Biochemist: Let's start with the surface of Immunity protein 53, a bacterial protein, that our antibody Fv covers: strands and loops side by side, where an exposed tryptophan and other nonpolar side chains sit among acids and lysines. Here are the sequences, numbered straight along each chain.
Target, Immunity protein 53: MEILDWIQNWFKDNCDGDWEQGEGIQITTLENPGWEIEIDISNTSIANITIDGILNEKSKKDWYGVKIENQRFTASGDAGKLKFLLELFREMIEKIEN
Starting design, VH and VL: VH: QVQLVQSGAELKKPGASVKLSCKASGYTFKYSYISWVKQATGQGLEWIGEIVPAWDRTYYNEKFKGRATLTADKSTSTAYMELRSLRSEDSAVYFCARADYNGRLIIWGTGTTVTVSS VL: DIQMTQSPSSLSASVGDRVTITCKASDHLDTGVAWYQQKPGQAPRLLISGTSRLQTGVPSRFSGSGTGKDYTLTISSLQPEDFATYYCQQSDDDTTTFGGGTKVEIK

Backbone model:
């Protein structure tokens, strides 16, 4: 399944009348430049997981970071990483639920 | 406007450490590039390294790697440069500067003079 | 690391002179160079980025050119306030290297 279809379906499946009234999924651009995604994971199998910030950096222009704390998935990366960051989220959800 | 205010002059003995501060006033400190540049008296500019406060991303000139440590405090918008095992050749003015994506130093601090004397 | 060889190291010139400063990179640069001006007792000031893009507030008598490994800063008609030291800079290799500087003095 293409990542855009997957994240859309995941969002639909997480809507329960309350969750989507919170912070939901936030995707923003960074000025360095880059992308940041933040996802409320309170309704997920990974809600109780904590991951200290992990930075993977090959260069100034090829990097990403990921953390989980306080029931929030946060991932950031360079300008070419939007799809990759969403795939990271998918992998974490599917890895634990499978 | 972004302004970079640097800490005051330092007098140190060889073998000591120094920690310099660079306070940014402005927006978006978390994802800015902050570079550090050394200039000894009557000498040229030498890049030490830079930090992006978000995720503590750091880059070092190999000459300073192992002796220089760049850190940042996002809550106070302050970047720090610590230089250990000071020698007389570390006597210099140290500048911080805000860099852009391509490493251009667009806004410079006022500089901090460090004197290392035996 | 890409090295920057700047020449001359110093020059003497009169008000109104055309001044040319060169930097040679040890390897091809994709993002070009930046040029900085520094007056005694002051921090450097960015004049030009991307080889030829003048920064806001920089007089049009300053120009930059070059490609590959060879770059030039030109002052078309030197003014009294232009007596300073000039530095080129590259950042293509995720590190930053400055040229050795060119001191422009009153003749």
């Amino acid at each position: 399944m293409e990542i855009l279809d997957w994240i859309q379906n995941w969002f639909k499946d997480n809507c329960d009348g309350d969750w989507e009234q919170g912070e939901g999924i936030q995707i923003t651009t960074l000025e360095n430049p880059g992308w940041e995604i933040e996802i409320d994971i309170s309704n997920t199998s990974i809600a109780n997981i904590t991951i200290d910030g992990i930075l993977n950096e090959k260069s100034k222009k090829d990097w990403y970071g990921v953390k989980i704390e306080n029931q929030r998935f946060t991932a950031s990366g360079d300008a070419g990483k939007l799809k990759f960051l969403l795939e990271l989220f998918r992998e974490m959800i599917e890895k634990i639920e499978n | 406007q972004v302004q970079l205010v640097q800490s005051g002059a330092e007098l140190k003995k060889p073998g000591a450490s120094v920690k310099l501060s660079c306070k940014a006033s402005g927006y978006t400190f978390k994802y800015s590039y902050i570079s550090w540049v050394k200039q000894a008296t009557g000498q040229g500019l030498e890049w030490i390294g830079e930090i992006v406060p978000a995720w503590d991303r750091t880059y070092y000139n190999e000459k300073f790697k192992g002796r220089a440590t760049l850190t940042a405090d996002k809550s106070t918008s302050t970047a720090y440069m610590e230089l250990r095992s000071l020698r007389s050749e570390d006597s210099a003015v140290y500048f911080c500067a805000r860099a852009d994506y391509n490493g251009r130093l667009i806004i410079w601090g006022t500089g901090t003079t460090v004197t290392v004397s035996s | 690391d890409i090295q920057m060889t700047q020449s001359p190291s110093s020059l003497s010139a009169s008000v109104g002179d055309r001044v040319t400063i060169t930097c040679k990179a040890s390897d091809h640069l994709d993002t070009g160079v930046a040029w900085y001006q520094q007056k005694p007792g002051q921090a450097p000031r960015l004049l030009i980025s991307g080889t030829s893009r003048l920064q806001t507030g920089v007089p049009s008598r300053f120009s930059g050119s070059g490609t590959g490994k060879d770059y030039t800063l030109t002052i078309s008609s030197l003014q009294p306030e232009d007596f300073a030291t000039y530095y080129c800079q590259q950042s293509d290799d995720d590190t930053t290297t400055f040229g050795g500087g060119t001191k422009v003095e009153i003749k």
What holds the two together?

Structural biologist: Mostly VH. In CDR-H2, W55 lies on the target's W63, G65, V66 and K67, while R57 pairs with target E57, and Y59 reaches target E57 and K60. E50 pairs with target K60. In CDR-H1, Y31 and Y33 meet the target's L30 and N32. In CDR-H3, R98 pairs with target E31, and Y101 packs on target P33 and K61. VL adds D94, against target K60. All of this, contacts and binding effects alike, is predicted from modelled structures, not measured, and nobody knows whether any of these designs really binds.

Biochemist: The starting design is our first parent. Take CDR-H2. Suppose VH Y59D were present. Would this binder become a poorer binder of the target?

Structural biologist: Yes, a poorer one, by prediction. In the parent, Y59 packs on target E57 and K60 and hydrogen-bonds to E57. With D59 the model gives no placement we can trust. A likely reason is that a small acid gives up the ring's packing and puts negative charge near target E57. The parent stays.

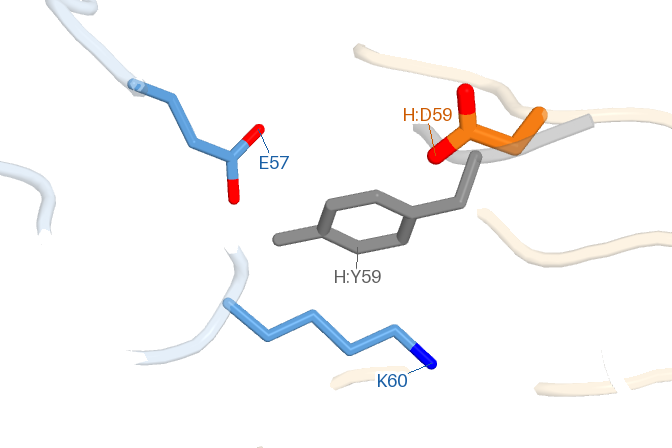
VH Y59D beside target E57 and K60, with the old side chain gray, the new one orange and the target blue. In every panel, a dashed line is a polar contact in that particular model; only those that persist from model to model count as bonds in the text.

Biochemist: Same position, VH Y59F. Would this variant bind the target better or worse than the parent?

Structural biologist: Better than the parent, the model predicts. F59 still packs on target E57 and K60, without the hydrogen bond to E57. Elsewhere, VL D94 now also packs on target S59, while the backbone hydrogen bond from VH Y31 to target N32 drops out. Presumably the ring matters more here than the hydroxyl. F59 is carried forward.

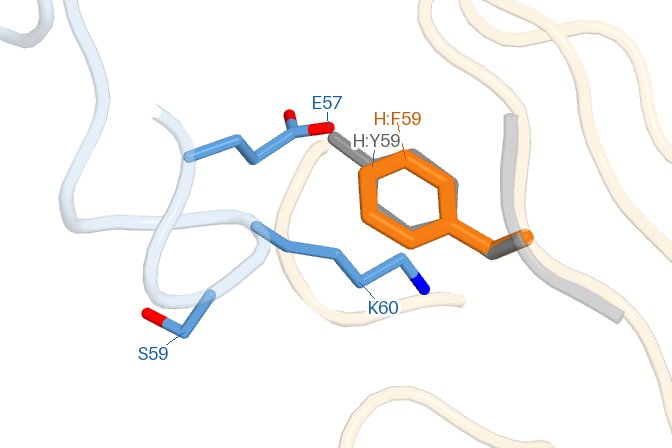
VH Y59F, drawn with target E57, S59 and K60.

Biochemist: Now CDR-H3. Does VH R98Y strengthen how the binder holds onto the target?

Structural biologist: No, predicted binding stays roughly where it was. R98 makes a salt bridge with target E31, and Y98 makes no lasting contact at all. That charge pair seems to contribute little in this setting. The parent keeps R98.

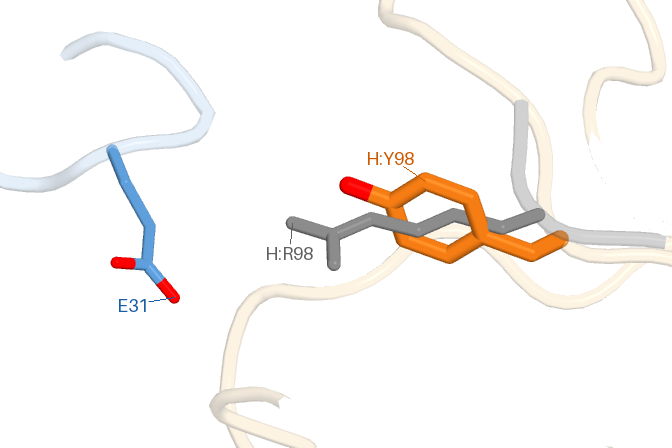
VH R98Y and the nearby target residue E31.

Biochemist: Back to CDR-H2, with VH V52L: keep or toss, binding-wise?

Structural biologist: Toss; predicted binding worsens by a large margin. That is surprising, since V52 only grazes target N32, and leucine is just slightly larger and equally nonpolar. The variant has no reliable modelled pose, so the contacts don't explain the drop. V52 stays.

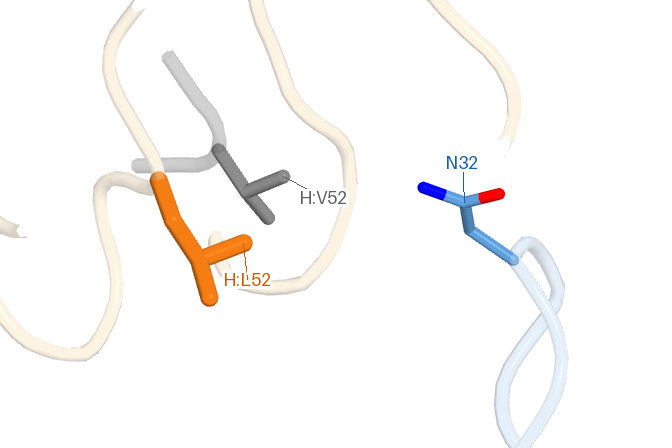
VH V52L near target N32.

Biochemist: Next, a step with three substitutions: VH W55L in CDR-H2, VH L105K in CDR-H3 and VL D94E in CDR-L3. Suppose all three were present. Would this become a poorer binder?

Structural biologist: Yes, a far poorer one, as predicted. In the parent, W55 packs on target W63, G65, V66, K67 and S76 and hydrogen-bonds to S76. D94 packs on target S59 and K60 and hydrogen-bonds to K60's backbone. L105 has no steady contact. The model can't settle the variant on the target, and this step alone can't say which substitution does the harm. None is kept.

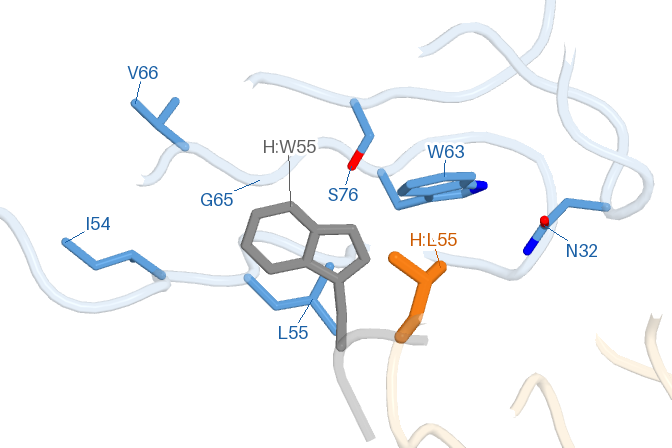
VH W55L, one of the three substitutions, with target N32, I54, L55, W63, G65, V66 and S76.

Biochemist: Then one change there by itself, VH W55E. Would it bind better or worse than the parent?

Structural biologist: Worse than the parent, and by a lot, according to the model. Here the loss belongs to position 55 alone. The tryptophan's broad contact with the target's W63, G65, V66, K67 and S76 has no dependable replacement. Glutamate is smaller and charged, which probably suits this largely nonpolar patch badly. W55 remains.

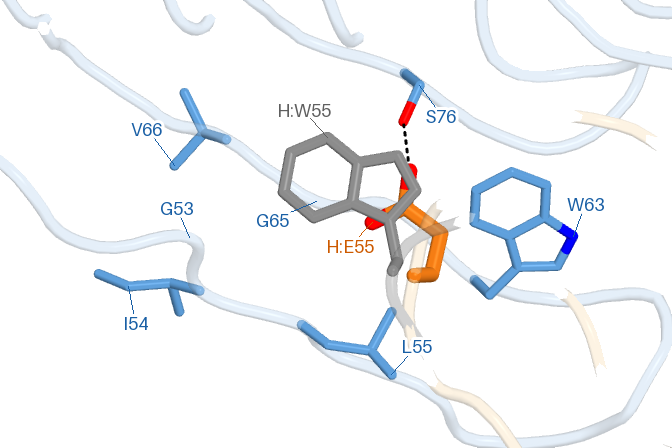
VH W55E with target G53, I54, L55, W63, G65, V66 and S76.

Biochemist: Another triple: VH W55T and VH F59Q, both in CDR-H2, plus VL D94E. Does it strengthen the hold on the target?

Structural biologist: No, predicted binding gets much weaker. Two aromatic side chains go at once: W55, and F59 with its packing on target E57 and K60. D94 is altered too. No trustworthy pose comes back. Losing both rings is a plausible cause, but the shares can't be separated. The parent is unchanged.

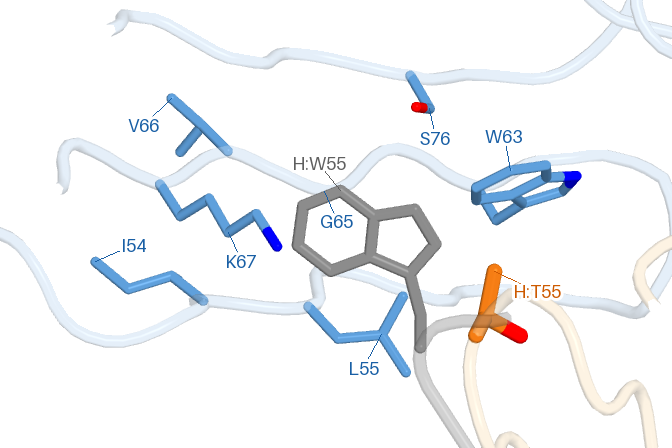
VH W55T, laid onto the earlier design's pose, with target I54, L55, W63, G65, V66, K67 and S76.

Biochemist: And VH W55N with VH R57L, again alongside VL D94E: keep or toss?

Structural biologist: Toss; binding is predicted to worsen greatly. Besides W55 and D94, this step touches R57, which packs on target L55, E57 and W63, forms a salt bridge with target E57 and hydrogen-bonds to the backbone of K60. Leucine can't carry that positive charge. Still, with three changes and no confident model, the blame stays shared. All three are dropped.

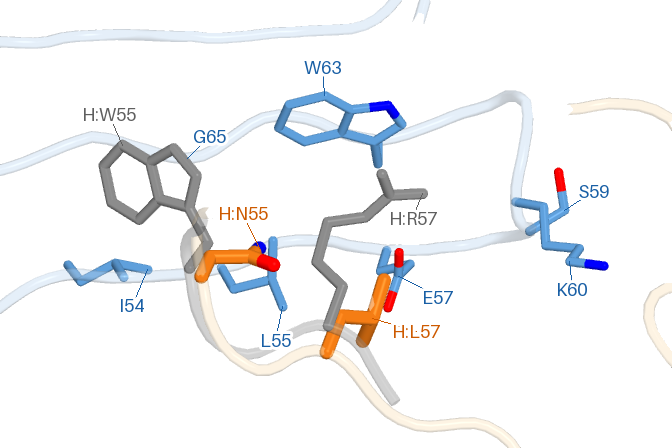
VH W55N and R57L, laid onto the earlier design's pose, with target I54, L55, E57, S59, K60, W63 and G65.

Biochemist: Over to CDR-H1. Suppose VH Y27N were present. Would this become a poorer binder?

Structural biologist: No, about as good as before, by prediction. Y27 has only a marginal contact with target E31, and N27 has no steady one. With so little at stake, a neutral result is unsurprising. The parent keeps Y27.

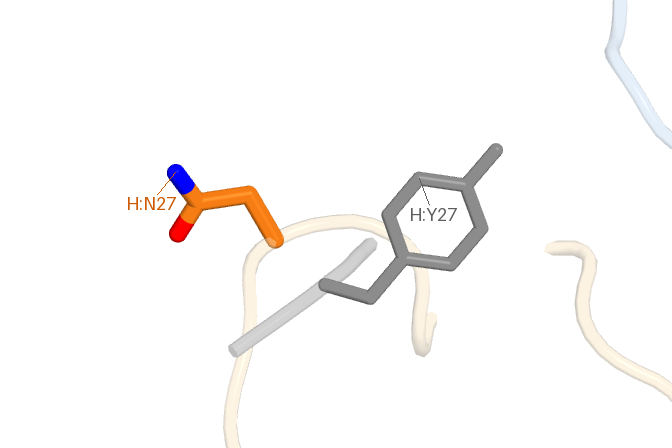
VH Y27N, with the old binder laid onto the new pose; no target residue is close enough to be drawn.

Biochemist: Now a pair, VH R57Y in CDR-H2 and VH Y101D in CDR-H3. Better or worse than the parent?

Structural biologist: Far worse than the parent, the predictions say. R57Y removes the positive charge that pairs with target E57, and Y101D removes a ring that packs on target P33 and K61. Either loss could matter, and the model offers no firm pose to tell them apart. Neither is adopted.

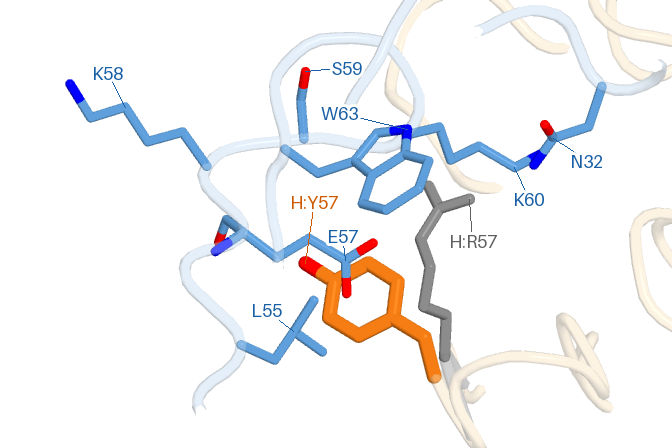
VH R57Y, laid onto the earlier design's pose, with target N32, L55, E57, K58, S59, K60 and W63.

Biochemist: A single change in the light chain: does VL D94R strengthen how the binder holds on?

Structural biologist: No, binding is predicted to get much weaker. D94 packs on target S59 and K60 and hydrogen-bonds to K60's backbone. Arginine puts a positive charge beside that lysine, so repulsion is a fair inference, though the variant's own pose is too uncertain to show it. D94 stays.

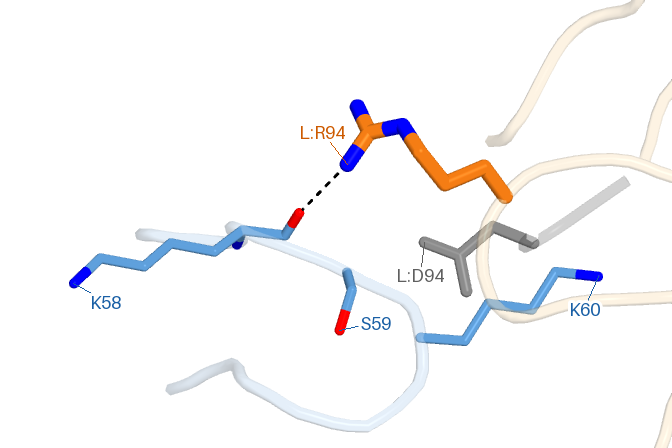
VL D94R with target K58, S59 and K60.

Biochemist: Back to CDR-H3, with VH Y101I alone. Keep or toss?

Structural biologist: Keep; predicted binding improves. I101 still packs on target P33 and K61, as the tyrosine does, and its backbone gains a hydrogen bond to target K60. It seems a compact nonpolar side chain can do this job without a ring. I101 joins F59 in the new parent.

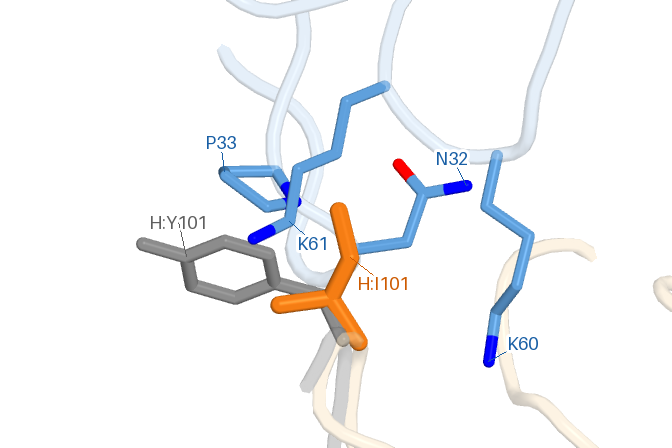
VH Y101I with target N32, P33, K60 and K61.

Biochemist: With that parent, suppose VH W55L were present, this time by itself. Would the binder become a poorer one?

Structural biologist: Yes, a far poorer one, in the model's estimate. W55 touches target G53, W63, G65, V66, K67 and S76, and L55 gets no dependable pose. Leucine is nonpolar, so greasiness alone doesn't appear to be enough; the size and aromatic face of tryptophan probably count. W55 is retained.

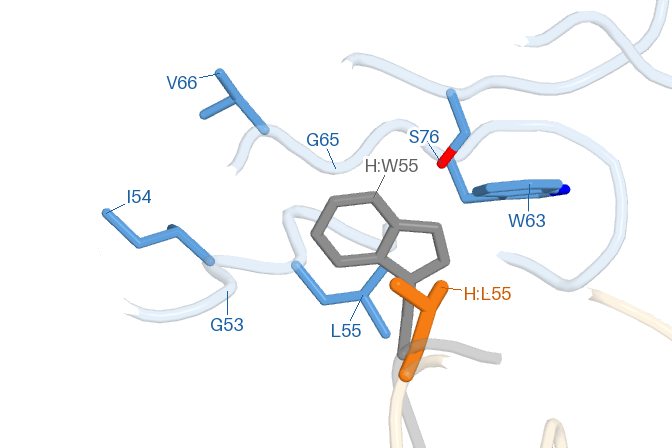
VH W55L with target G53, I54, L55, W63, G65, V66 and S76.

Biochemist: Three together in VH: T28R and Y33F in CDR-H1, and E50D in CDR-H2. Better or worse than the parent?

Structural biologist: Better than the parent, as predicted. R28 adds a salt bridge with target E31 and a hydrogen bond to the backbone of T29. F33 gives up a hydrogen bond to N32's backbone but keeps packing on target N32 and K60. D50 keeps the salt bridge with target K60. The new charge pair at position 28 may help, but the gain belongs to the set. All three are carried forward.

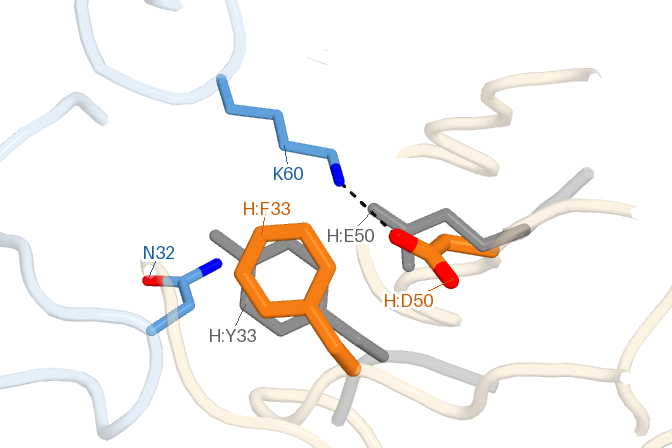
VH Y33F and E50D with target N32 and K60.

Biochemist: Another CDR-H1 triple, VH R28Y, Y31N and F33E. Does it strengthen the hold on the target?

Structural biologist: No, predicted binding gets weaker. Y28 barely meets target E31, and N31 keeps only its packing on L30, losing the hydrogen bonds to target N32 and E36. E33 does gain a salt bridge with target K60, and R98 one with target E31, yet I101 loses its packing on both lysines. The new charge pairs evidently don't make up for the losses, whichever substitution drives them. The parent stands.

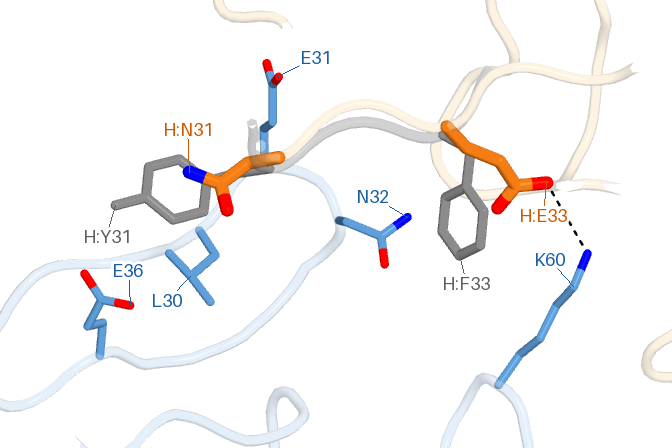
VH Y31N and F33E with target L30, E31, N32, E36 and K60.

Biochemist: Position 33 alone, then: VH F33M, keep or toss?

Structural biologist: Either; binding is predicted to be about the same. M33 still packs on target K60, though no longer on N32. Both side chains are sizeable and nonpolar, which probably explains the tie. The parent keeps F33.

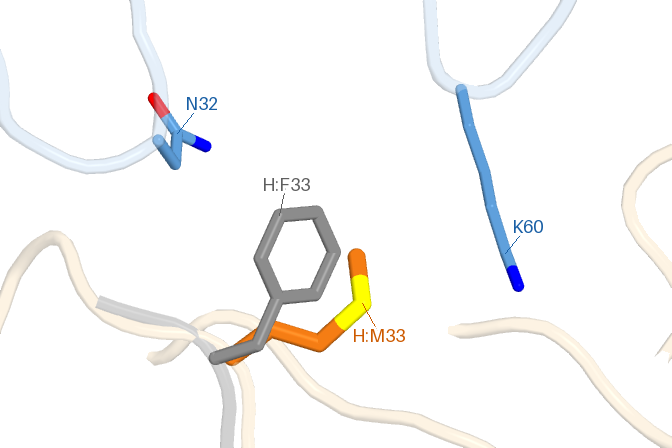
VH F33M with target N32 and K60.

Biochemist: Suppose VH R28N, Y31L and D50E were all present. Would this become a poorer binder?

Structural biologist: Yes, a poorer one, by prediction. N28 packs on target E31 but can't form the salt bridge, and L31 loses the hydrogen bond to target E36 while keeping its packing on L30 and E31. E50 still pairs with target K60. The lost polar contacts at 28 and 31 are the likelier cause, though the step doesn't isolate them. Nothing changes in the parent.

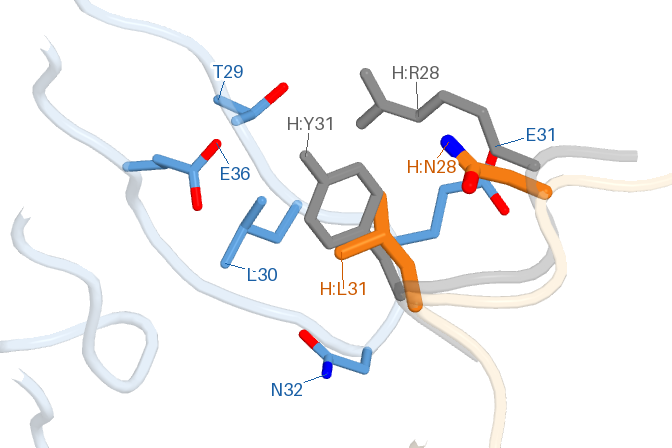
VH Y31L and R28N with target T29, L30, E31, N32 and E36.

Biochemist: And a pair, VH I106L in CDR-H3 with VL Q55E in CDR-L2. Better or worse than the parent?

Structural biologist: Better than the parent, the model predicts. Neither position has a steady target contact before or after, so the contacts don't account for the gain, and the two can't be told apart. Both are carried forward.

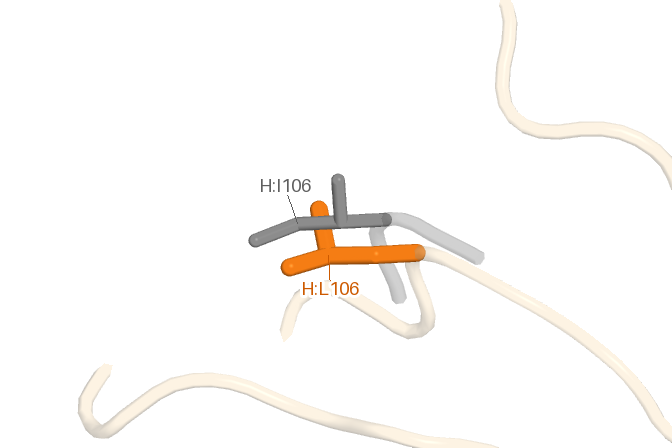
VH I106L; no target residue is close enough to be drawn.

Biochemist: So which design is the overall best?

Structural biologist: This last parent. It carries T28R, Y33F, E50D, Y59F, Y101I and I106L in VH, and Q55E in VL. It is predicted to bind far better than the starting design, with moderate confidence in its modelled interface.
Final design, VH and VL: VH: QVQLVQSGAELKKPGASVKLSCKASGYRFKYSFISWVKQATGQGLEWIGDIVPAWDRTFYNEKFKGRATLTADKSTSTAYMELRSLRSEDSAVYFCARADINGRLLIWGTGTTVTVSS VL: DIQMTQSPSSLSASVGDRVTITCKASDHLDTGVAWYQQKPGQAPRLLISGTSRLETGVPSRFSGSGTGKDYTLTISSLQPEDFATYYCQQSDDDTTTFGGGTKVEIK

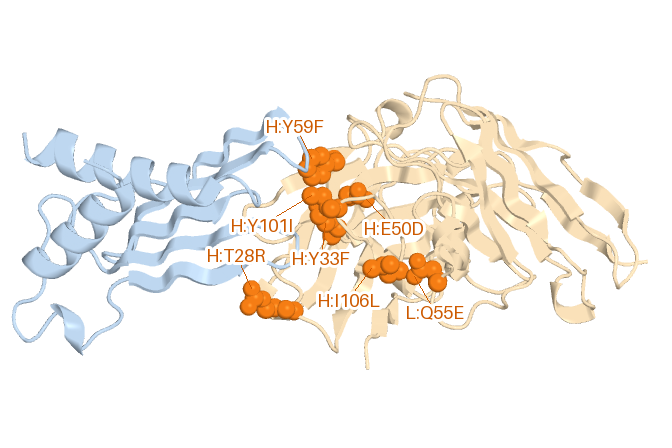
The whole final complex, target pale blue and binder pale orange, with the side chains that differ from the start as orange spheres.

Biochemist: What does this target want from a binder?

Structural biologist: Above all, the predictions favor tryptophan at VH 55, over the target's W63, G65, V66, K67 and S76. Leucine and glutamate each fail there on their own. Beside it, VH 59 favors a ring against target E57 and K60: phenylalanine beats tyrosine, and aspartate loses. Arginine at VH 57 looks valuable for pairing with target E57, but it is only ever replaced alongside other changes.

Biochemist: And around the lysines?

Structural biologist: An acid at VH 50 pairs with target K60, and whether aspartate or glutamate is better remains open. VL 94 favors aspartate over arginine; glutamate appears only in steps that also change W55, so it is unresolved. VH 101 favors isoleucine over tyrosine, against target P33, K60 and K61. VH 33 accepts phenylalanine or methionine.

Biochemist: The CDR-H1 edge, and what to avoid?

Structural biologist: Arginine at VH 28, facing target E31, and tyrosine at VH 31, reaching L30 and E36, look worth keeping, though the evidence comes from grouped substitutions. Avoid shrinking or charging W55, adding positive charge at VL 94 near target K60, and enlarging VH V52, even though its contacts don't say why. VH 27 and 98 look more tolerant, each on the strength of one neutral substitution. And a new salt bridge is no guarantee: the predictions favor keeping the packing first.